# Designing a minibinder against a Chloroflexota HAD-IB hydrolase

A tyrosine stands out from a helix rich in hydrophobic residues on this HAD-IB family hydrolase from Chloroflexota, offering a broad aromatic face to a 63-residue minibinder. All structures and effects described here are computed, and none has been confirmed by experiment.

Target sequence, possibly one domain of the protein: MEIVASDLDGTISAGHVWQALRAYLIEHGYEVEFKKFNRKFIPEYILVKLGLRNEMAFKERWLLGLLTLYAGFTEAEFAEVAEWVIAKEVWPKRRQVVIDELHAHQDNGRSVIIVTGVFQPILDNLAARLGFEAVGTEIVFENGRFTGQASMPFNIGQRKVATLRQRFGEDVALFAAYGDTELDEFMLAMSEHPVAVSPQPKLRNIAEERGWRILE

Starting binder: SYKPGPDASPEQWRDFYRKAPEFIADLEKNPTDEHEQNWLDFLAGEDSPKSTTNLRLQETFGQ

Backbone model:
């Protein structure tokens, strides 16, 4: 079975799930809570800008903190958030050229999987619309209510490779892979046909140096 | 990055560590919507060297 992997944010869609998660809170009565949360990160943000803190670790802590603002939501309430997020941010900004290529891979008998840092319930909504398998970042519900916690580190970067190996075996090889940032470099490097989708500058440089296809 | 380089003098490091907590404290005391938007843009990968926050950083820690 030939396997095709793709990122979501910036790849399948130009939208960013965290922006819609923020917007949902502001528009649904949680603006004070969001601003209070956001202001607690001012010291770390400045430390990052000064070169004293790791940028990716800061972004991960911020995203996990944003998720905590949803603590106590039932599964049904979070599914409504997921629908809102996909409808408002992800679906309107979808990159049809990428989706068409992924469907063409399926038509040629290949398995398509979305591998992304996006929280799993949100990802499940999009995956159902597109007909793909999808693995993101799992979150924890206890007694029917969201704990505010992810059960794992974000499924980004090298972790995506581990995810693919866990799903398909240690020797997994990809027929194709799609991504838009340097965080996808490791997943793209696993594939016979890597595709840099509207890549950000760092990935564009990598793609040009290594002869990877660039899809605009 | 505004952190002094590996060849920086002790005086450059002392100046940097004096200014950094003052900058943070001022921003915490005087948060504005513009500064908040600047760092949301940073989170989105859309950071601009001409943003208000980056211009203040350059003025305080530049060269």
């Amino acid at each position: 079975m030939e396997i095709v992997a793709s990122d979501l944010d910036g790849t399948i869609s130009a939208g960013h799930v965290w922006q819609a998660l923020r917007a949902y809170l502001i528009e649904h009565g949680y603006e004070v809570e969001f601003k209070k949360f956001n202001r607690k990160f001012i010291p770390e943000y400045i430390l990052v800008k000064l070169g004293l803190r790791n940028e990716m670790a800061f972004k991960e802590r911020w995203l996990l903190g944003l998720l905590t603002l949803y603590a106590g939501f039932t599964e049904a309430e979070f599914a409504e958030v997921a629908e809102w997020v996909i409808a408002k941010e992800v679906w309107p900004k979808r990159r049809q050229v990428v989706i068409d290529e992924l469907h063409a891979h399926q038509d040629n008998g290949r398995s398509v999987i979305i591998v992304t840092g996006v929280f799993q319930p949100i990802l499940d909504n999009l995956a159902a619309r597109l007909g793909f398998e999808a693995v993101g970042t799992e979150i924890v519900f206890e007694n029917g209510r969201f704990t505010g916690q992810a059960s794992m580190p974000f499924n980004i970067g090298q972790r995506k490779v581990a995810t693919l190996r866990q799903r398909f075996g240690e020797d997994v090889a990809l027929f194709a892979a799609y991504g838009d940032t340097e965080l996808d470099e490791f997943m793209l490097a696993m594939s016979e046909h890597p595709v840099a989708v509207s890549p950000q500058p760092k990935l564009r440089n990598i793609a040009e140096e290594r002869g990877w296809r660039i899809l605009e | 990055s505004y952190k002094p380089g590996p060849d920086a003098s002790p005086e450059q490091w002392r100046d940097f560590y004096r200014k950094a907590p003052e900058f943070i404290a001022d921003l915490e005391k005087n948060p504005t919507d513009e500064h908040e938007q600047n760092w949301l843009d940073f989170l989105a990968g859309e950071d601009s060297p001409k943003s208000t926050t980056n211009l203040r950083l350059q003025e305080t820690f530049g060269q």

That tyrosine is the target's Tyr45. Its hydrophobic neighbours run from Phe41 to Leu52, while Trp18, Phe58 and Trp62 extend the surface onto other helices. Arg22, Lys35, Arg39, Lys49 and Lys59 add positive charge. Each candidate changes the three-helix binder and is compared with its parent, the best design so far.

## 1. I24T

The I24T variant's affinity is estimated to be far lower than the parent's. In the binder's first helix, Ile24 rests against the target's Pro43, Ile46 and Leu47. Threonine keeps the branching but is shorter and carries a hydroxyl, probably a poor match for this nonpolar patch. No reliable pose emerges.

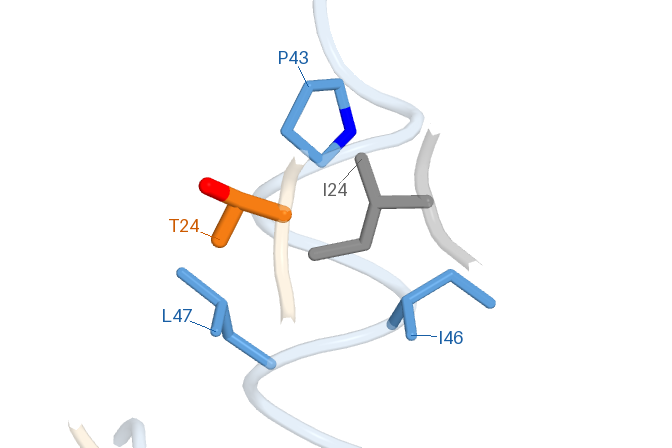
I24T overlaid on the parent's pose by target Pro43, Ile46 and Leu47, with the old side chain gray, the new one orange and target residues blue. Each close-up shows one of several predicted models, with close polar atoms joined by dashes; the text goes by what most predictions agree on, which may be fewer bonds.

## 2. L57Y

With L57Y, the binder is predicted to be a much weaker hit. Leu57, in its third helix, lies against the target's Lys49, whose long carbon chain can serve as a hydrophobic surface. A rigid tyrosine ring may not fit there, though without a trustworthy pose this remains an inference.

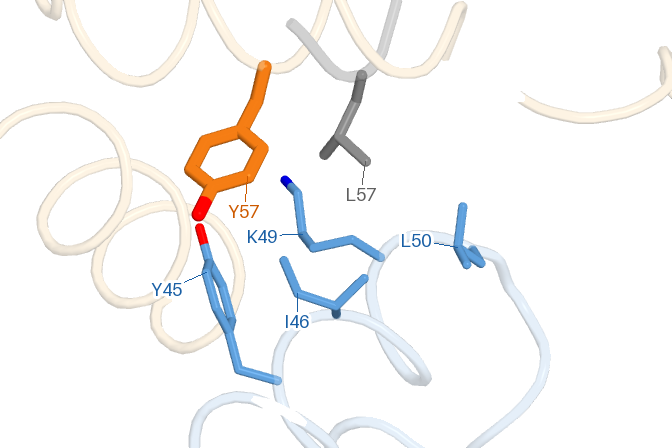
L57Y overlaid on the parent's pose, near target Tyr45, Ile46, Lys49 and Leu50.

## 3. I24S

I24S yields a binder expected to grip the target far less firmly. Serine gives up even more of the carbon that covered the target's Pro43, Ile46 and Leu47, and again the binder cannot be placed with confidence. Both small polar replacements suggest that this position needs hydrophobic bulk.

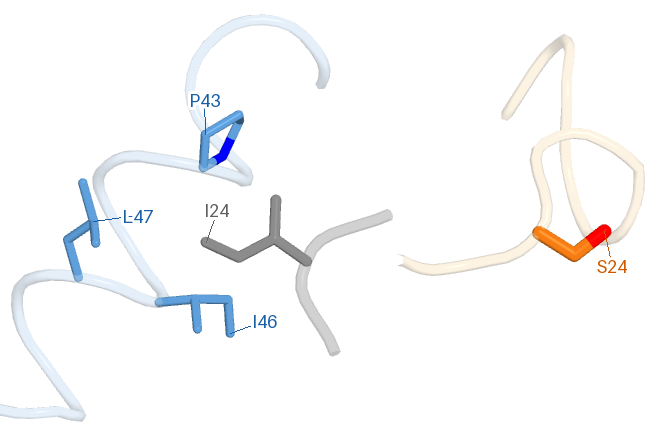
I24S overlaid on the parent's pose, beside target Pro43, Ile46 and Leu47.

## 4. W39M and R56M

Together, W39M and R56M likely make a better binder than the parent. In the binder's second helix, Trp39 meets the target's Asn38, Phe41, Tyr45, Phe58 and Trp62. Met39 trades Trp62 for Ile42 and keeps the rest, perhaps because a flexible chain adapts well among aromatic rings. Binder position 56 has no stable target contact before or after.

The target's Arg39 also gains a salt bridge from binder Asp33 and packing from Glu36, while binder Glu28 leaves target Ile42. Neither change can take sole credit, and both are carried forward.

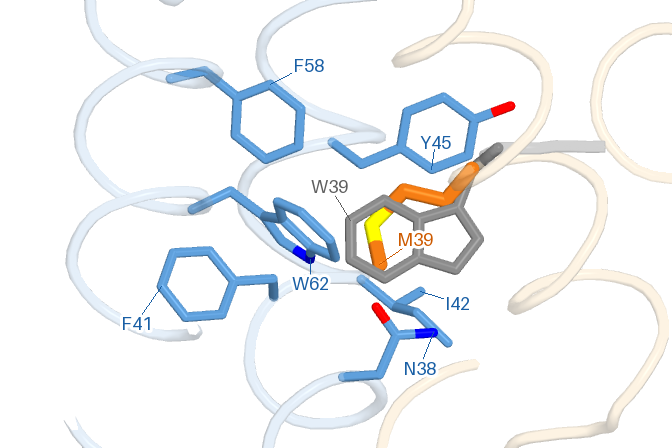
W39M among target Asn38, Phe41, Ile42, Tyr45, Phe58 and Trp62.

## 5. H35V and M39W

With H35V and M39W, predicted recognition of the target is poorer than in the parent. Binder His35 grazes the target's Ile42 and Tyr45, whereas valine makes no lasting contact. The restored Trp39 regains target Trp62 and loses Ile42, and binder Leu40 comes off Trp62. This fits a preference for methionine at 39, but the loss of histidine could equally be responsible.

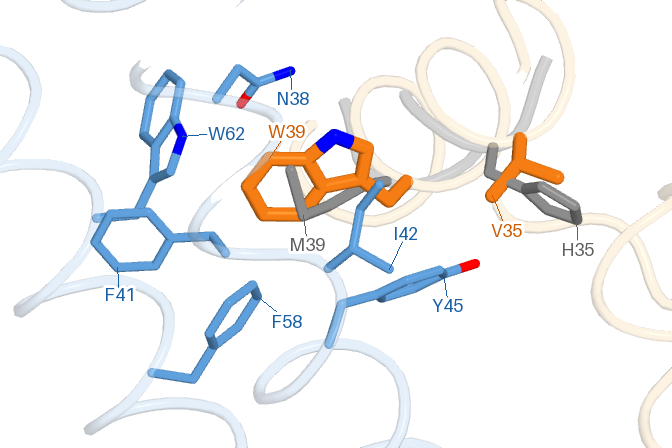
M39W and H35V, with target Asn38, Phe41, Ile42, Tyr45, Phe58 and Trp62.

## 6. Y17K and A44K

In terms of predicted binding, Y17K with A44K is a large step backward. In the parent, binder Tyr17 only brushes the target's Leu52, and Ala44 sits against target Trp18. The variant has no dependable pose. Long cationic chains may suit neither hydrophobic neighbour, particularly on an already positive site, but their effects cannot be separated.

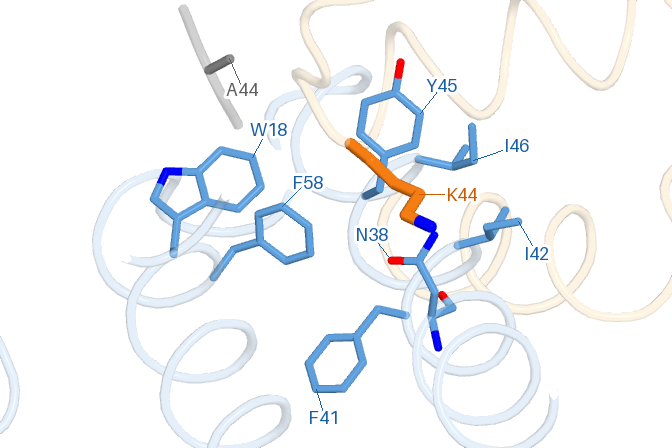
A44K overlaid on the parent's pose, with target Trp18, Asn38, Phe41, Ile42, Tyr45, Ile46 and Phe58.

## 7. S1R and N38W

Affinity with S1R and N38W is estimated to fall far below the parent's. The binder's terminal Ser1 skims the target's Lys49, Leu50 and Gly51, while arginine skims only Gly51. At binder position 38, tryptophan turns a glancing contact with target Tyr45 into real packing.

Binder His35, Phe42 and Thr53 gain contacts with target Ile42, Lys59 and Tyr45 respectively, although binder Leu43 loses target Phe58. These mostly added contacts do not explain so large a drop.

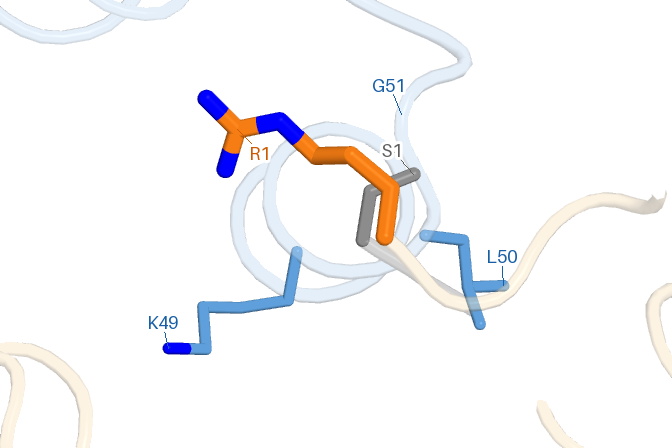
S1R beside target Lys49, Leu50 and Gly51.

## 8. D33K and L57M

The binder with D33K and L57M is modelled as a weaker hit. Its Asp33 forms salt bridges with the target's Lys35 and Arg39; lysine loses these, and binder Glu36 also loses its bridge to Lys35. Met57 keeps target Lys49 and reaches Ile46 and Leu50 as well, though binder Phe42 slips off Lys49. The charge reversal is the more plausible cause, but neither change is tested alone.

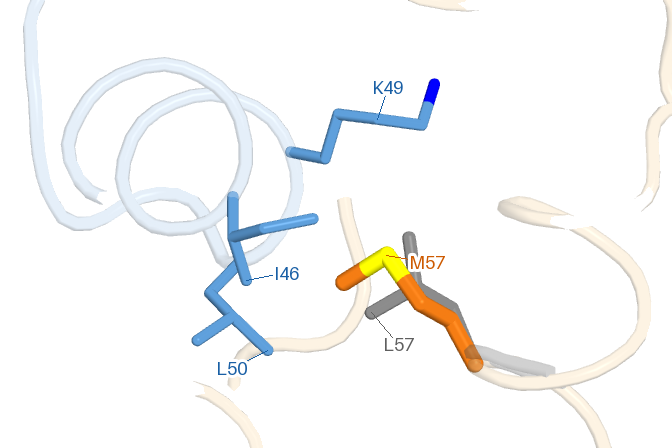
L57M with target Ile46, Lys49 and Leu50.

## 9. A44H and F61L

A44H and F61L yield a binder predicted to hold the target much less firmly, with no convincing pose. Histidine adds bulk where binder Ala44 meets target Trp18, and leucine shrinks the side chain with which binder Phe61 covers target Leu50. Both candidates that enlarge Ala44 fare badly, hinting at limited room, but each carries a second change.

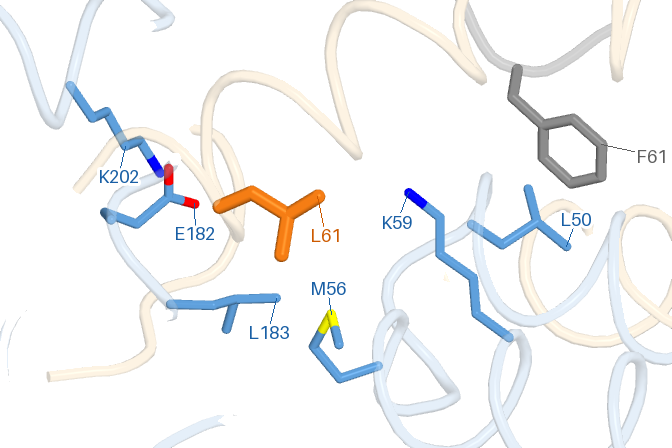
F61L overlaid on the parent's pose, with target Leu50, Met56, Lys59, Glu182, Leu183 and Lys202.

## 10. F23W

F23W likely makes a far poorer binder. Phenylalanine and tryptophan at this first-helix position both contact the target's Ile46, and binder His35 and Leu40 even gain packing against target Ile42 and Trp18. The contacts leave the result unexplained; the larger ring might strain the binder's own core.

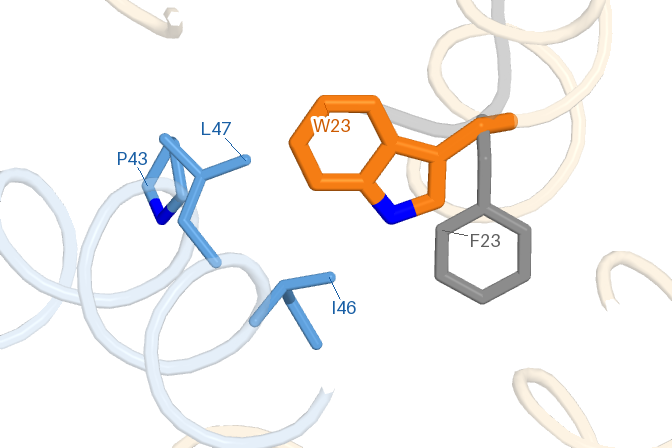
F23W near target Pro43, Ile46 and Leu47.

## 11. T53V

In the T53V variant, computed recognition of the target improves over the parent. This third-helix position lies against the target's Tyr45 both before and after. Valine has nearly the shape of threonine, with a methyl in place of the hydroxyl, so the likely benefit is a fully nonpolar surface against the ring. T53V is carried forward.

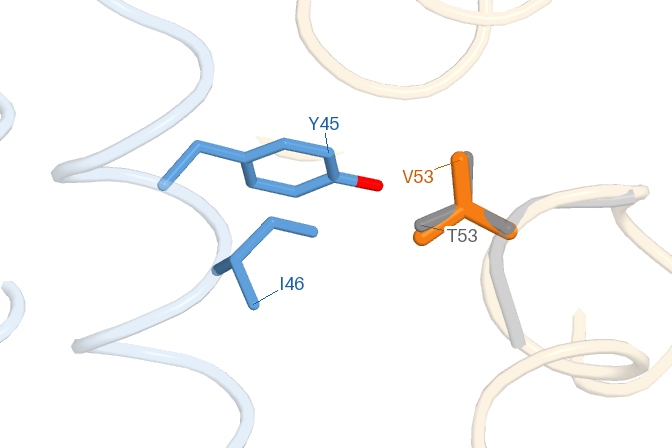
T53V beside target Tyr45 and Ile46.

## 12. L43R

For predicted binding, L43R is a major setback. From the binder's second helix, Leu43 nestles among the target's Trp18, Phe58, Lys59 and Trp62. Arginine would push a positive charge into this largely aromatic pocket, next to a lysine, which may be why no credible pose is found.

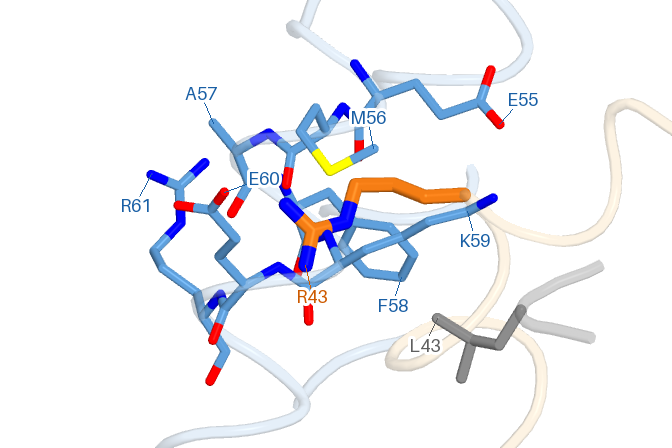
L43R overlaid on the parent's pose, with target Glu55, Met56, Ala57, Phe58, Lys59, Glu60 and Arg61.

## 13. F42R

The F42R variant's estimated affinity is far below the parent's. Binder Phe42 fills the space between the target's Tyr45, Val48, Lys49, Glu55 and Phe58. Arginine could in principle pair with Glu55, yet the variant has no settled pose. The ring's hydrophobic packing appears to matter more than a possible salt bridge.

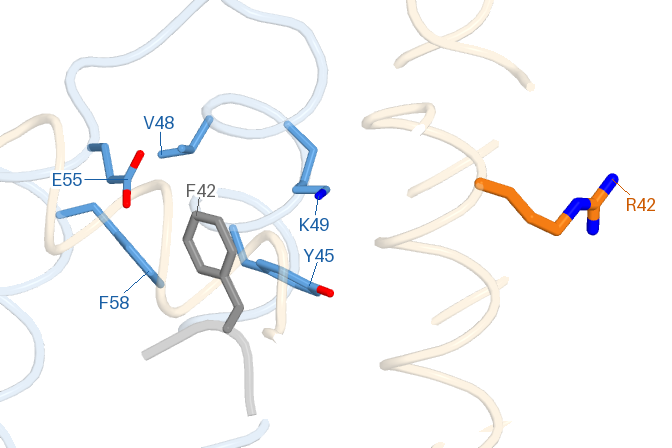
F42R overlaid on the parent's pose, among target Tyr45, Val48, Lys49, Glu55 and Phe58.

## 14. M39L

With M39L, the binder is predicted to be a comparable hit. Leucine keeps the target's Phe41, Tyr45 and Phe58 but no longer reaches its Asn38 or Ile42. Binder Glu36 gains a backbone hydrogen bond to target Asn38 and binder Lys3 packs against Gly51, while binder Leu43 loses Phe58. Covering the aromatic residues seems to suffice at position 39. The parent keeps methionine.

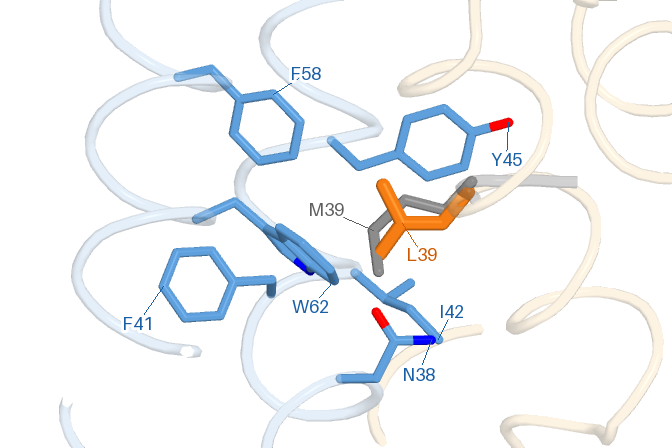
M39L among target Asn38, Phe41, Ile42, Tyr45, Phe58 and Trp62.

## 15. L57E

L57E gives a binder expected to grip far less firmly. Glutamate might seem a natural partner for the target's Lys49, but it makes no steady target contact where leucine packed. Binder Lys3, Phe16 and Asp33 also lose contacts with target Gly51, Leu52 and Lys35 respectively, and new packing by binder His35, Asn38 and Leu40 does not compensate. Taken with L57Y, this suggests a position suited to an aliphatic chain of about leucine's size.

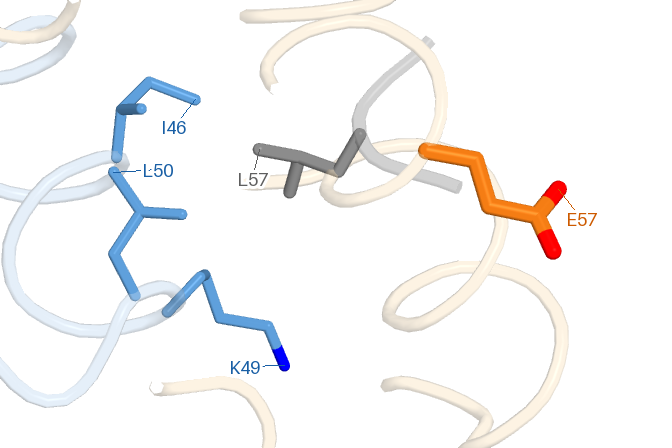
L57E near target Ile46, Lys49 and Leu50.

## 16. E28S

The E28S binder is likely on par with the parent. At this first-helix position, serine touches the target's Pro43 just as glutamate does, and binder Pro31 gains contact with target Ile42. Neither the charge nor the length of Glu28 seems essential. The parent stays unchanged.

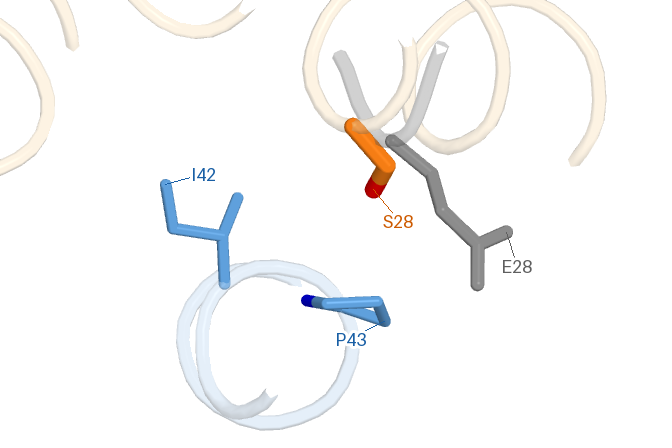
E28S beside target Ile42 and Pro43.

## 17. P31W

With P31W, modelled recognition of the target is better than in the parent. In the loop between the binder's first and second helices, Pro31 meets only the target's Arg39. Tryptophan keeps that contact and extends to Ile42 and Tyr45, plausibly helping by covering more hydrophobic surface.

Binder Tyr17 and Glu28 gain packing against target Leu52 and Ile42, while binder Met39 leaves Ile42. Binder Glu36 exchanges its salt bridge with target Arg39 for one with Arg22. P31W is carried forward.

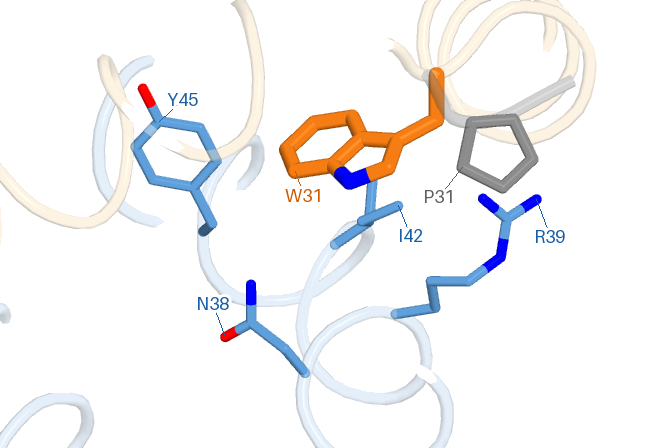
P31W with target Asn38, Arg39, Ile42 and Tyr45.

## 18. G45Y

In terms of predicted binding, G45Y is neither a gain nor a loss. The binder's loop residue Gly45 hardly reaches the target's Lys59. Tyrosine packs against it, and binder Phe42 adds a backbone hydrogen bond to the same lysine. These peripheral contacts may be too exposed to add much, and the parent is retained.

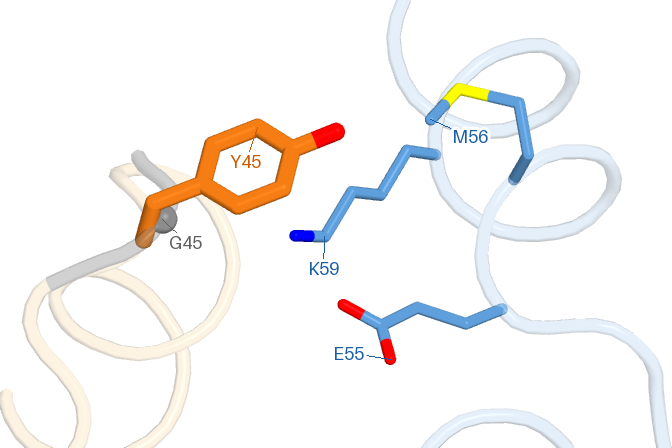
G45Y near target Glu55, Met56 and Lys59.

## The best design

The best design combines P31W, W39M, T53V and R56M. It is predicted to bind far better than the starting binder, and its interface is modelled with confidence.

Final sequence: SYKPGPDASPEQWRDFYRKAPEFIADLEKNWTDEHEQNMLDFLAGEDSPKSTVNLMLQETFGQ

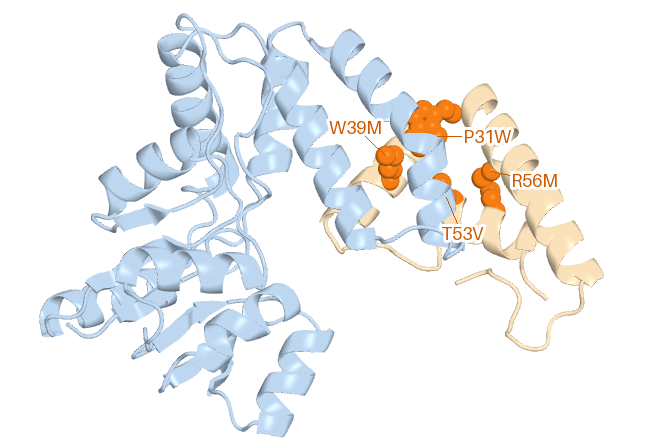
The final complex, with the target pale blue, the binder pale orange and side chains that differ from the start as orange spheres.

## What this target wants

The predictions favor nonpolar coverage of the target's Tyr45 and its neighbours. Binder Phe42 and Leu43 appear to anchor the interface around target Phe58, with Ile24 covering target Pro43, Ile46 and Leu47, and Leu57 lying along target Lys49. Around Tyr45 itself, the favored binder residues are tryptophan at 31, valine at 53 and methionine or leucine at 39.

Acidic residues at binder positions 33 and 36 complement the target's Lys35 and nearby arginines, and look worth keeping, though their contribution is not isolated. The same caution applies to Ala44 and Phe61. Binder positions 28 and 45 tolerate the replacements tried.

The predictions disfavor small polar residues at binder position 24, arginine at 42 or 43, glutamate or tyrosine at 57, and tryptophan at 23. A nearby opposite charge is no assurance that a hydrophobic side chain can be replaced, and extra contacts do not by themselves mean stronger predicted binding.